The target is peptide deformylase from Vibrio.

Target sequence: MAILDIISMEDPRLRAISKPIEEINNQVTNLVQDLVETMEINSSVGLAAPQVGANICLFVINLDPKKNKHTVFINPSYESIDGSIQLSPEGCLSVGEIGARLTRLNKIRVNYTDLDGNKMVMDTKGMLSACIQHECDHLEGILFIDYLNKEKLIKIIGCIREK

Starting binder sequence: QNLGLMPPGEIRTMAEFDRVIDKIDRHYERKMKKTSSRRRRRLLKRQRDDLARLVAEGTPPFQL

Here is the predicted structure of the unmutated complex.
């Protein structure tokens, strides 16, 4: 069990397309444990495998830190249920102190495999939906700052460099 | 406008944020059901969207 280093937005591994997991072996289950511990220490709601340098289709989400309960998403995909949208206040450990309010889908249907290998379907909305979309973007090499317009992005990058 | 909402700066969890947004949604859904005017429904929807935006802008971002 280890606290993993979270790689920053400049690392090209964050931009790689993650590969589907074909077998849930000890390497996968050990990484899940490490992701959960790393997420909890950093007080993050979610953490994707690419953020710790593993380009596989895996992330974990902890909706309720008080209950210390997490959900594991393997090979996830999602689709909009009804086209509804929401505004999501988001940050990301790989991007540092920057936050943004993004338009995300609201009601989505998520297909994923759990850690036991079961095929799961989840209908969700709100911040869990936004979090799943955020983490799925990591599996595609997409950071939330990619959705910001160029002018706003220049201001945010300037703040990062001054620290 | 006086919905008894938790102030945006006091929201700490995604569950708290979702509860505030749900309260806003229920309030405006009830008001939109009480009118037959398309014009008033569009106004109410804009008011709902403006309030939801205010809440999201005032909430410290969640580390997703």
């Amino acid at each position: 069990m280890a606290i993993l280093d979270i790689i920053s937005m400049e690392d090209p591994r964050l931009r790689a397309i993650s590969k589907p997991i074909e077998e849930i072996n000890n390497q996968v289950t050990n990484l899940v444990q490490d992701l959960v511990e790393t997420m909890e220490i950093n007080s993050s709601v979610g953490l994707a495998a690419p953020q710790v340098g593993a380009n596989i289709c895996l992330f974990v989400i902890n909706l309720d830190p008080k209950k210390n309960k997490h959900t594991v998403f393997i090979n996830p995909s999602y689709e909009s249920i009804d086209g509804s949208i929401q505004l999501s206040p988001e940050g990301c450990l790989s991007v540092g102190e920057i936050g943004a309010r993004l338009t995300r889908l609201n009601k989505i249907r998520v297909n994923y495999t759990d850690l036991d290998g079961n095929k799961m379907v989840m209908d969700t909305k709100g911040m869990l939906s936004a979090c799943i979309q955020h983490e799925c973007d990591h599996l595609e090499g997409i950071l939330f700052i990619d959705y910001l317009n160029k002018e706003k992005l220049i201001k945010i990058i300037g703040c990062i460099r001054e620290k | 406008q006086n919905l008894g909402l938790m102030p945006p700066g006091e929201i700490r969890t995604m569950a708290e944020f979702d509860r505030v947004i749900d309260k806003i949604d229920r309030h405006y859904e009830r008001k939109m059901k009480k009118t037959s005017s398309r014009r008033r429904r569009r106004l109410l929807k804009r008011q709902r969207d403006d309030l939801a935006r205010l809440v999201a802008e005032g909430t410290p971002p969640f580390q997703l």

All structures and outcomes here are predictions from a structural model, plausible but not verified by measurement.

Q: What happens on mutating the binder's phenylalanine 17 to leucine and alanine 56 to leucine?

A: The mutant ranks lower than the starting design, which remains the reference. Leu17 still touches the target's Pro89 and Met127, and Leu56 keeps alanine's contacts with target Leu87 and Arg101. Elsewhere, despite some new contacts, the binder's Arg53, Thr59 and Phe62 lose their packing against target Leu87, Pro89 and Met127, respectively. The new shapes may disturb their neighbours' fit.

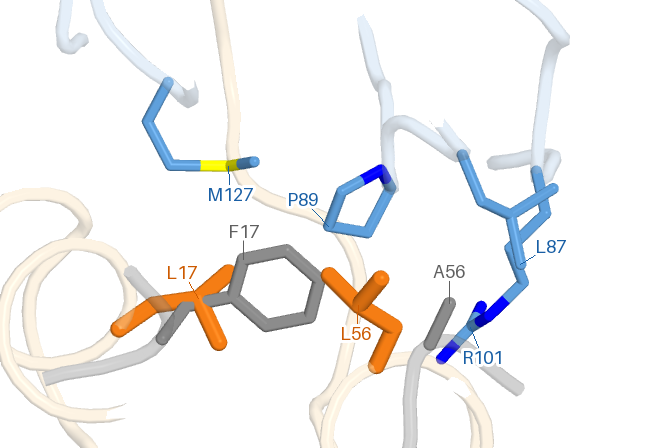
Phenylalanine 17 to leucine and alanine 56 to leucine, with old side chains gray, new ones orange, and target Leu87, Pro89, Arg101 and Met127 blue. Throughout, dashed lines are the polar contacts of just the one model drawn; the text follows the consensus of the predictions, so the two can differ.

Q: How does the binder fare with methionine 14 to leucine and alanine 56 to tryptophan?

A: It ranks far lower, and the model cannot place it reliably. In the reference, Met14 in the first helix reaches the target's Val45, Leu63 and Met127, while Ala56 in the second lies against target Leu87. Leucine may lack methionine's reach, or tryptophan may be too bulky.

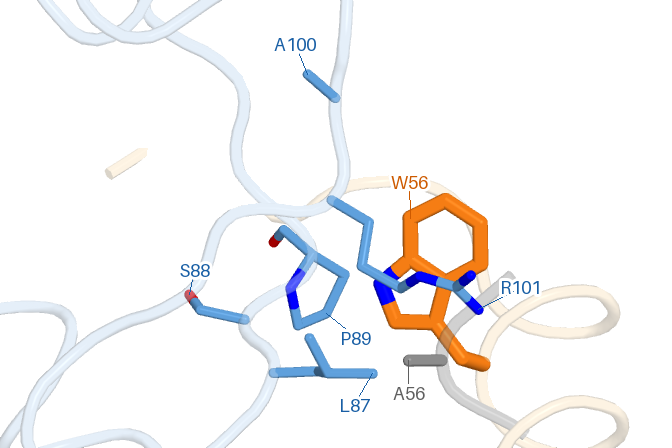
Alanine 56 to tryptophan, near target Leu87, Pro89 and Arg101.

Q: What about proline 60 to alanine and phenylalanine 62 to valine, in the binder's tail?

A: This pair ranks far lower and leaves the binding arrangement uncertain. Pro60 only grazes the target's Arg101, but Phe62 rests on target Pro89 and Met127. Less nonpolar surface and a more flexible tail could both contribute.

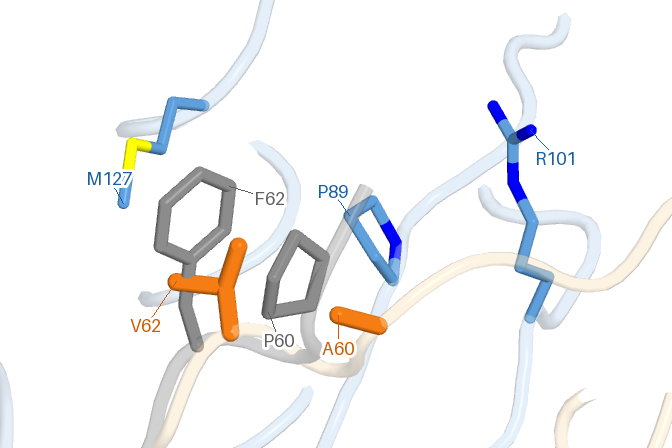
Proline 60 to alanine and phenylalanine 62 to valine, with target Pro89, Arg101 and Met127.

Q: What follows from alanine 56 to lysine and glutamate 57 to methionine?

A: The design ranks far lower, with no dependable predicted complex. Both original residues hydrogen-bond to the target's Arg101 through their backbones. Adding a positive charge and removing a negative one beside that arginine may make the approach unfavorable.

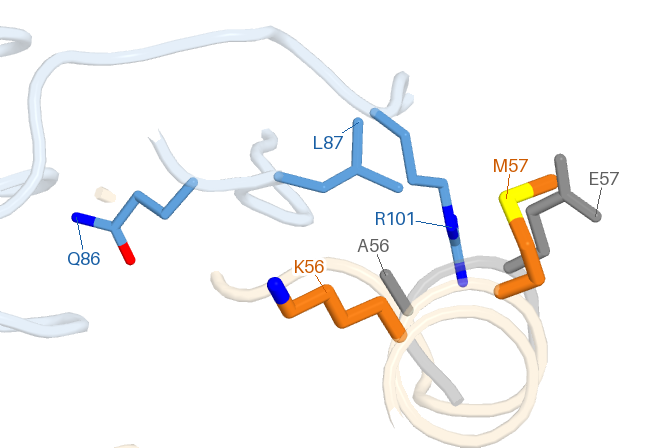
Alanine 56 to lysine and glutamate 57 to methionine, beside target Gln86, Leu87 and Arg101.

Q: Where does alanine 56 to valine with glutamine 63 to aspartate leave the design?

A: It ranks lower. Val56 adds packing against the target's Pro89 and Arg101, while the binder's Thr59 loses touch with that proline. Asp63 keeps a backbone bond to target Val45 but lacks glutamine's hydrogen bonds to target Ser44, Cys92 and Leu93. The shorter, charged side chain cannot donate hydrogen bonds as an amide does, which may explain part of the drop.

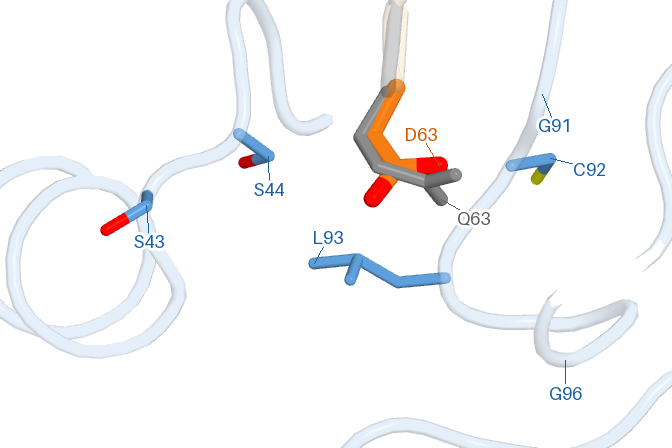
Glutamine 63 to aspartate, among target Ser44, Gly91, Cys92 and Leu93.

Q: What is the effect of alanine 52 to lysine and leucine 64 to phenylalanine?

A: The mutant ranks higher and becomes the reference, carrying both mutations forward. Like leucine, Phe64 at the binder's tip nestles among the target's Val45, Glu90, Cys131 and His134. It trades target Met127 for Ala130 and adds a backbone bond to Gly46, though the binder's Gln63 loses its bond to target Leu93. The ring plausibly fills this pocket better. Position 52 makes no lasting target contact before or after, but its contribution cannot be separated.

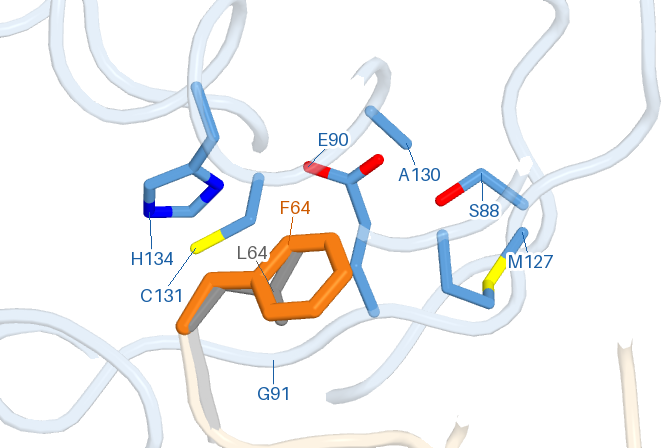
Leucine 64 to phenylalanine, surrounded by target Glu90, Met127, Ala130, Cys131 and His134.

Q: How do phenylalanine 17 to glutamate and glutamine 63 to asparagine compare with this reference?

A: Together they rank far lower, and the binder finds no convincing placement. Glutamate puts a charge where Phe17 covers the target's nonpolar Pro89 and Met127. Asparagine keeps an amide but may be too short to reach the backbone of target Cys92.

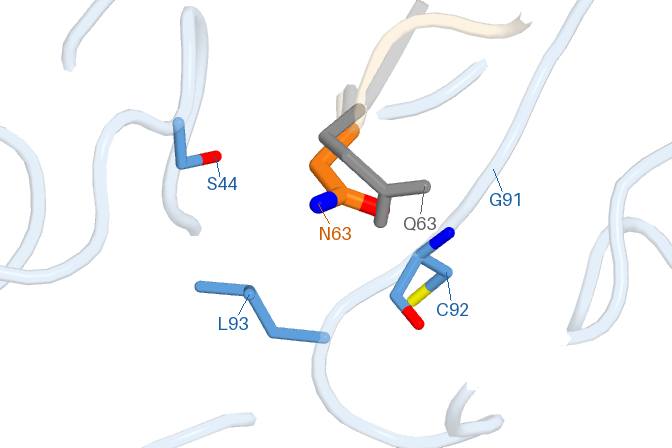
Glutamine 63 to asparagine, with target Ser44, Gly91, Cys92 and Leu93.

Q: What comes of phenylalanine 17 to tryptophan and phenylalanine 64 to valine?

A: The result ranks far lower, with a structure too uncertain to read contacts from. Both positions stay hydrophobic, so shape is the likely issue: tryptophan may crowd the target's Pro89 and Met127, and valine may underfill the pocket by target Cys131 and His134.

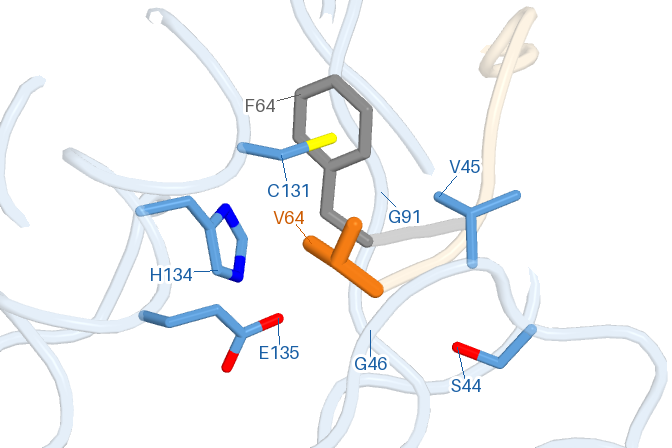
Phenylalanine 64 to valine, near target Val45, Gly46, Cys131 and His134.

Q: What if the mutations are leucine 54 to glutamate and proline 60 to lysine?

A: This design ranks higher, and both mutations pass into the new reference. Neither position 54, in the second helix, nor position 60, in the tail, holds a persistent target contact before or after. The contacts do not explain the gain, which might arise within the binder itself.

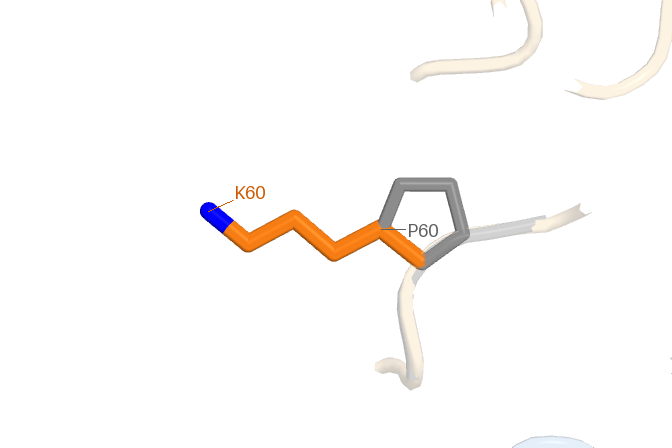
Proline 60 to lysine, with no target residue near enough to show.

Q: How does the design respond to aspartate 18 to glutamate and phenylalanine 62 to glutamate?

A: It ranks far lower and no longer has a clear position on the target. Asp18 lies against the target's Gly126 and Met127 and hydrogen-bonds to the latter's backbone, a geometry that a longer side chain may spoil. Glu62 would bring a charge to the nonpolar patch at target Pro89 and Met127.

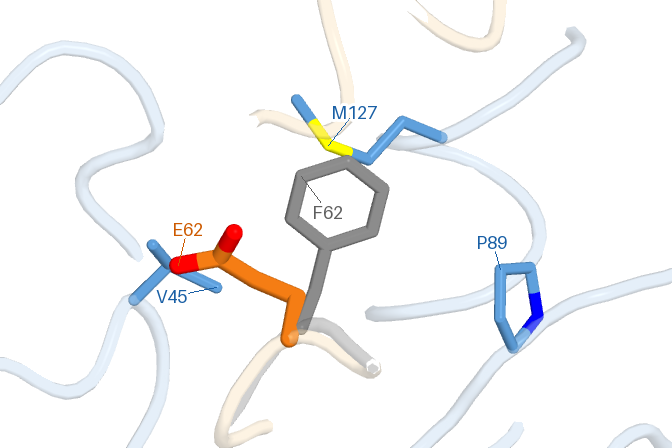
Phenylalanine 62 to glutamate, beside target Val45, Pro89 and Met127.

Q: And threonine 59 to proline with glutamine 63 to serine?

A: The mutant ranks far lower, without a trustworthy model of the complex. Thr59 touches the target's Pro89 and bonds through its backbone to target Arg101, and proline could bend that stretch away. Serine is probably too short to replace glutamine's bond to target Cys92.

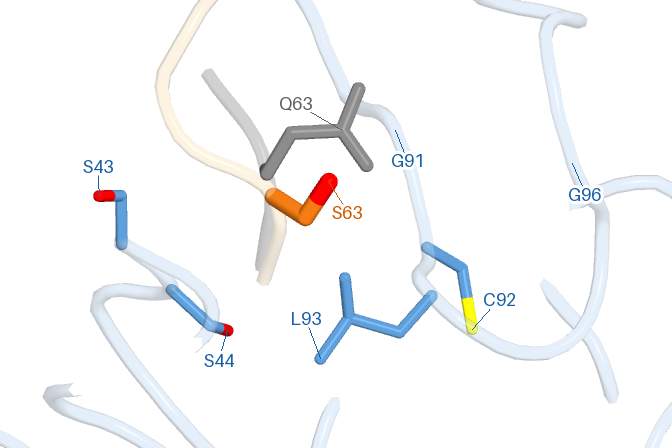
Glutamine 63 to serine, among target Ser44, Gly91, Cys92 and Leu93.

Q: What do arginine 53 to alanine and phenylalanine 64 to glutamate do?

A: They make the design rank far lower. Ala53 keeps little of arginine's contact with the target's Leu87. Glu64 hydrogen-bonds to target His134 and His138, but gives up packing with Glu90, Ala130 and Cys131 and sits close to the negatively charged Glu135. Repulsion and lost packing probably outweigh the new bonds.

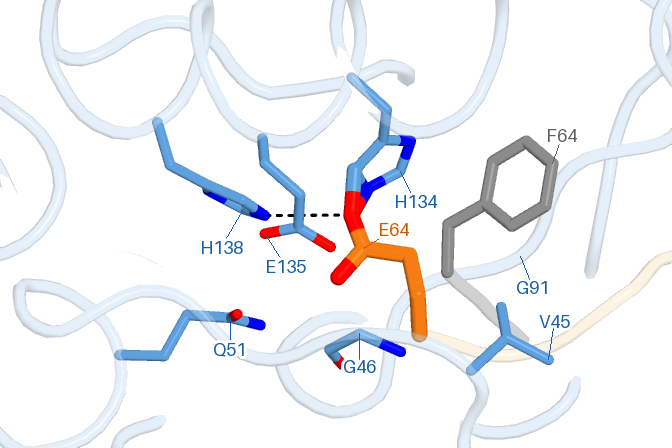
Phenylalanine 64 to glutamate, with target Val45, His134, Glu135 and His138.

Q: How does aspartate 22 to glutamine fare alongside phenylalanine 64 to arginine?

A: The combination ranks far lower, and its docking is unresolved. Asp22, in the first helix, only brushes the target's Lys125, so suspicion falls mainly on Arg64. A long, positive side chain may suit the pocket poorly compared with a nonpolar ring.

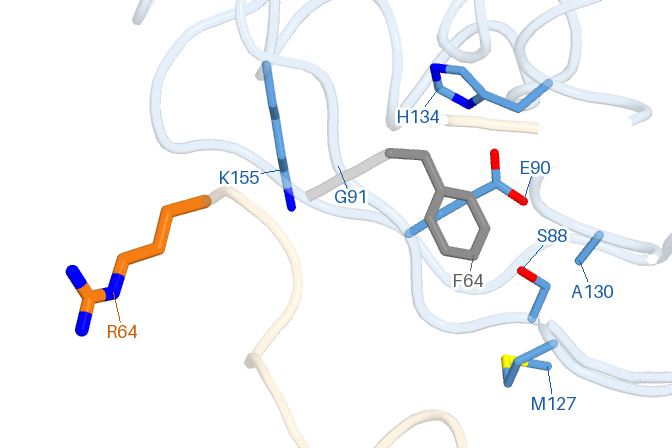
Phenylalanine 64 to arginine, with the mutant overlaid on the reference pose, near target Glu90, Met127, Ala130 and His134.

Q: What happens with glutamine 63 to isoleucine and phenylalanine 64 to leucine?

A: The mutant ranks about level with the reference, which stays in place. Ile63 loses the hydrogen bond to the target's Cys92 but packs against that residue and Leu93. Leu64 touches target Met127 instead of Ala130 and keeps the backbone bonds to Gly46 and Gly91, so neither bond requires a ring. Isoleucine's extra packing may offset the losses.

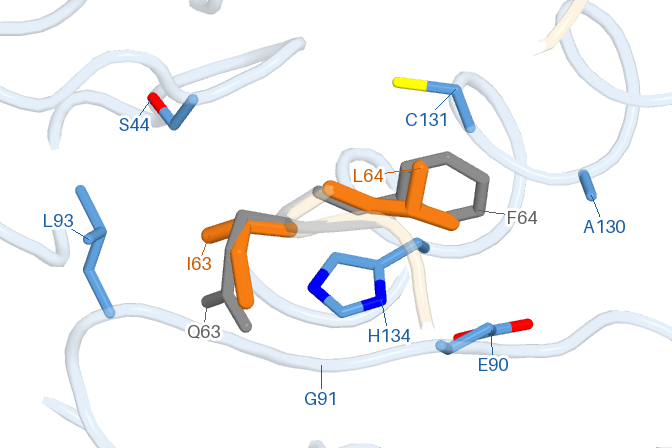
Glutamine 63 to isoleucine and phenylalanine 64 to leucine, among target Ser44, Leu93, Cys131 and His134.

Q: Where do phenylalanine 17 to tyrosine and phenylalanine 62 to serine place the binder?

A: It ranks lower. Tyr17 preserves the ring's packing and adds a hydrogen bond to the backbone of the target's Leu87. Ser62 retains backbone bonds to target Pro89 and Gly91 but no longer covers Pro89 and Met127. That loss probably costs more than the gains at Tyr17 and elsewhere in the tail repay.

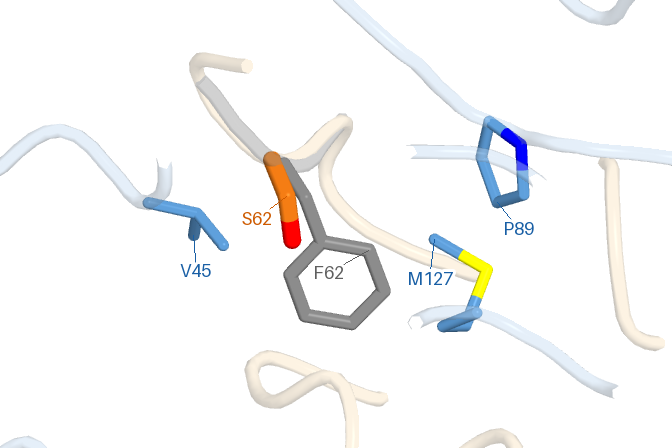
Phenylalanine 62 to serine, near target Val45, Pro89 and Met127.

Q: What results from glutamate 57 to alanine and phenylalanine 64 to tyrosine?

A: The design ranks far lower. Ala57 keeps the backbone bond to the target's Arg101. Tyr64 retains the ring's packing, adds contact with target Met127 and a hydrogen bond to Ser88, and loses the backbone bond to Gly46. These modest shifts hardly explain so large a fall, though burying a hydroxyl or removing a negative charge near target Arg101 could be costly.

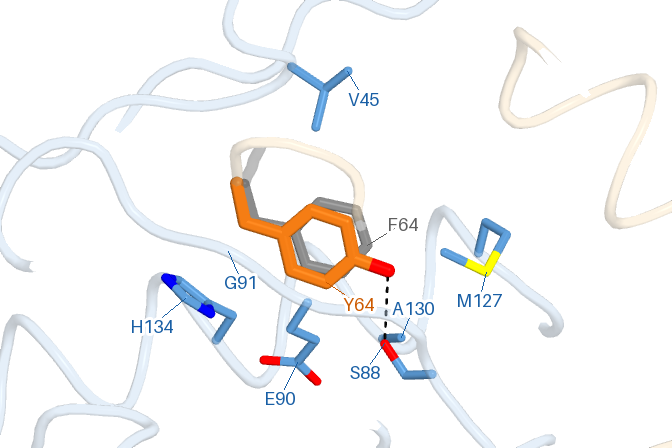
Phenylalanine 64 to tyrosine, with target Ser88, Met127, Ala130 and His134.

The best design ranks far higher than the start. It combines alanine 52 to lysine, leucine 54 to glutamate, proline 60 to lysine and leucine 64 to phenylalanine.

Final binder sequence: QNLGLMPPGEIRTMAEFDRVIDKIDRHYERKMKKTSSRRRRRLLKRQRDDLKREVAEGTKPFQF

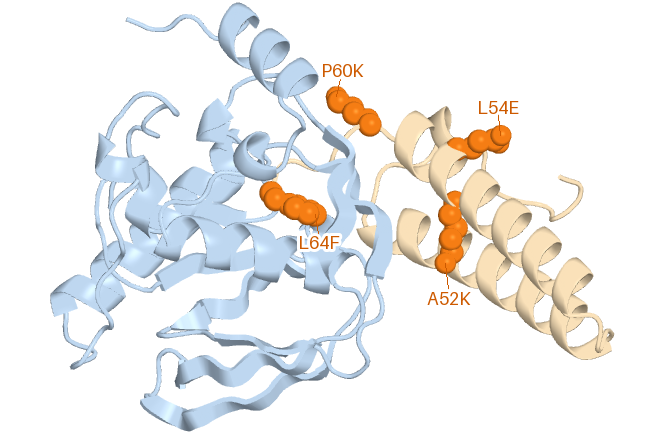
The whole final complex, with the target pale blue, the binder pale orange and side chains that differ from the start as orange spheres.

The predictions favor a binder whose tail, at positions 62 to 64, pairs its backbone with the target's Val45, Gly46, Pro89 and Gly91. Position 64 suits a sizeable nonpolar side chain: phenylalanine, or leucine when paired with Ile63. Position 63 otherwise favors glutamine, whose amide reaches target Cys92. The binder's Phe17 and Phe62 cover target Pro89 and Met127 with aromatic rings, its hydrophobic Met14 meets target Val45 and Met127, and its short, polar Asp18 bonds to that methionine's backbone. Binder Arg53 and the small Ala56 lie against target Leu87, while Pro61 and the backbones of binder positions 56, 57 and 59 hold target Arg101.

Because the mutations come in pairs, preferences at single positions remain inferences. With that caution, the predictions disfavor larger residues at 56, small or charged ones at 62, short polar ones at 63, and valine, tyrosine or either charge at 64. They generally favor preserving nonpolar packing over trading it for extra hydrogen bonds.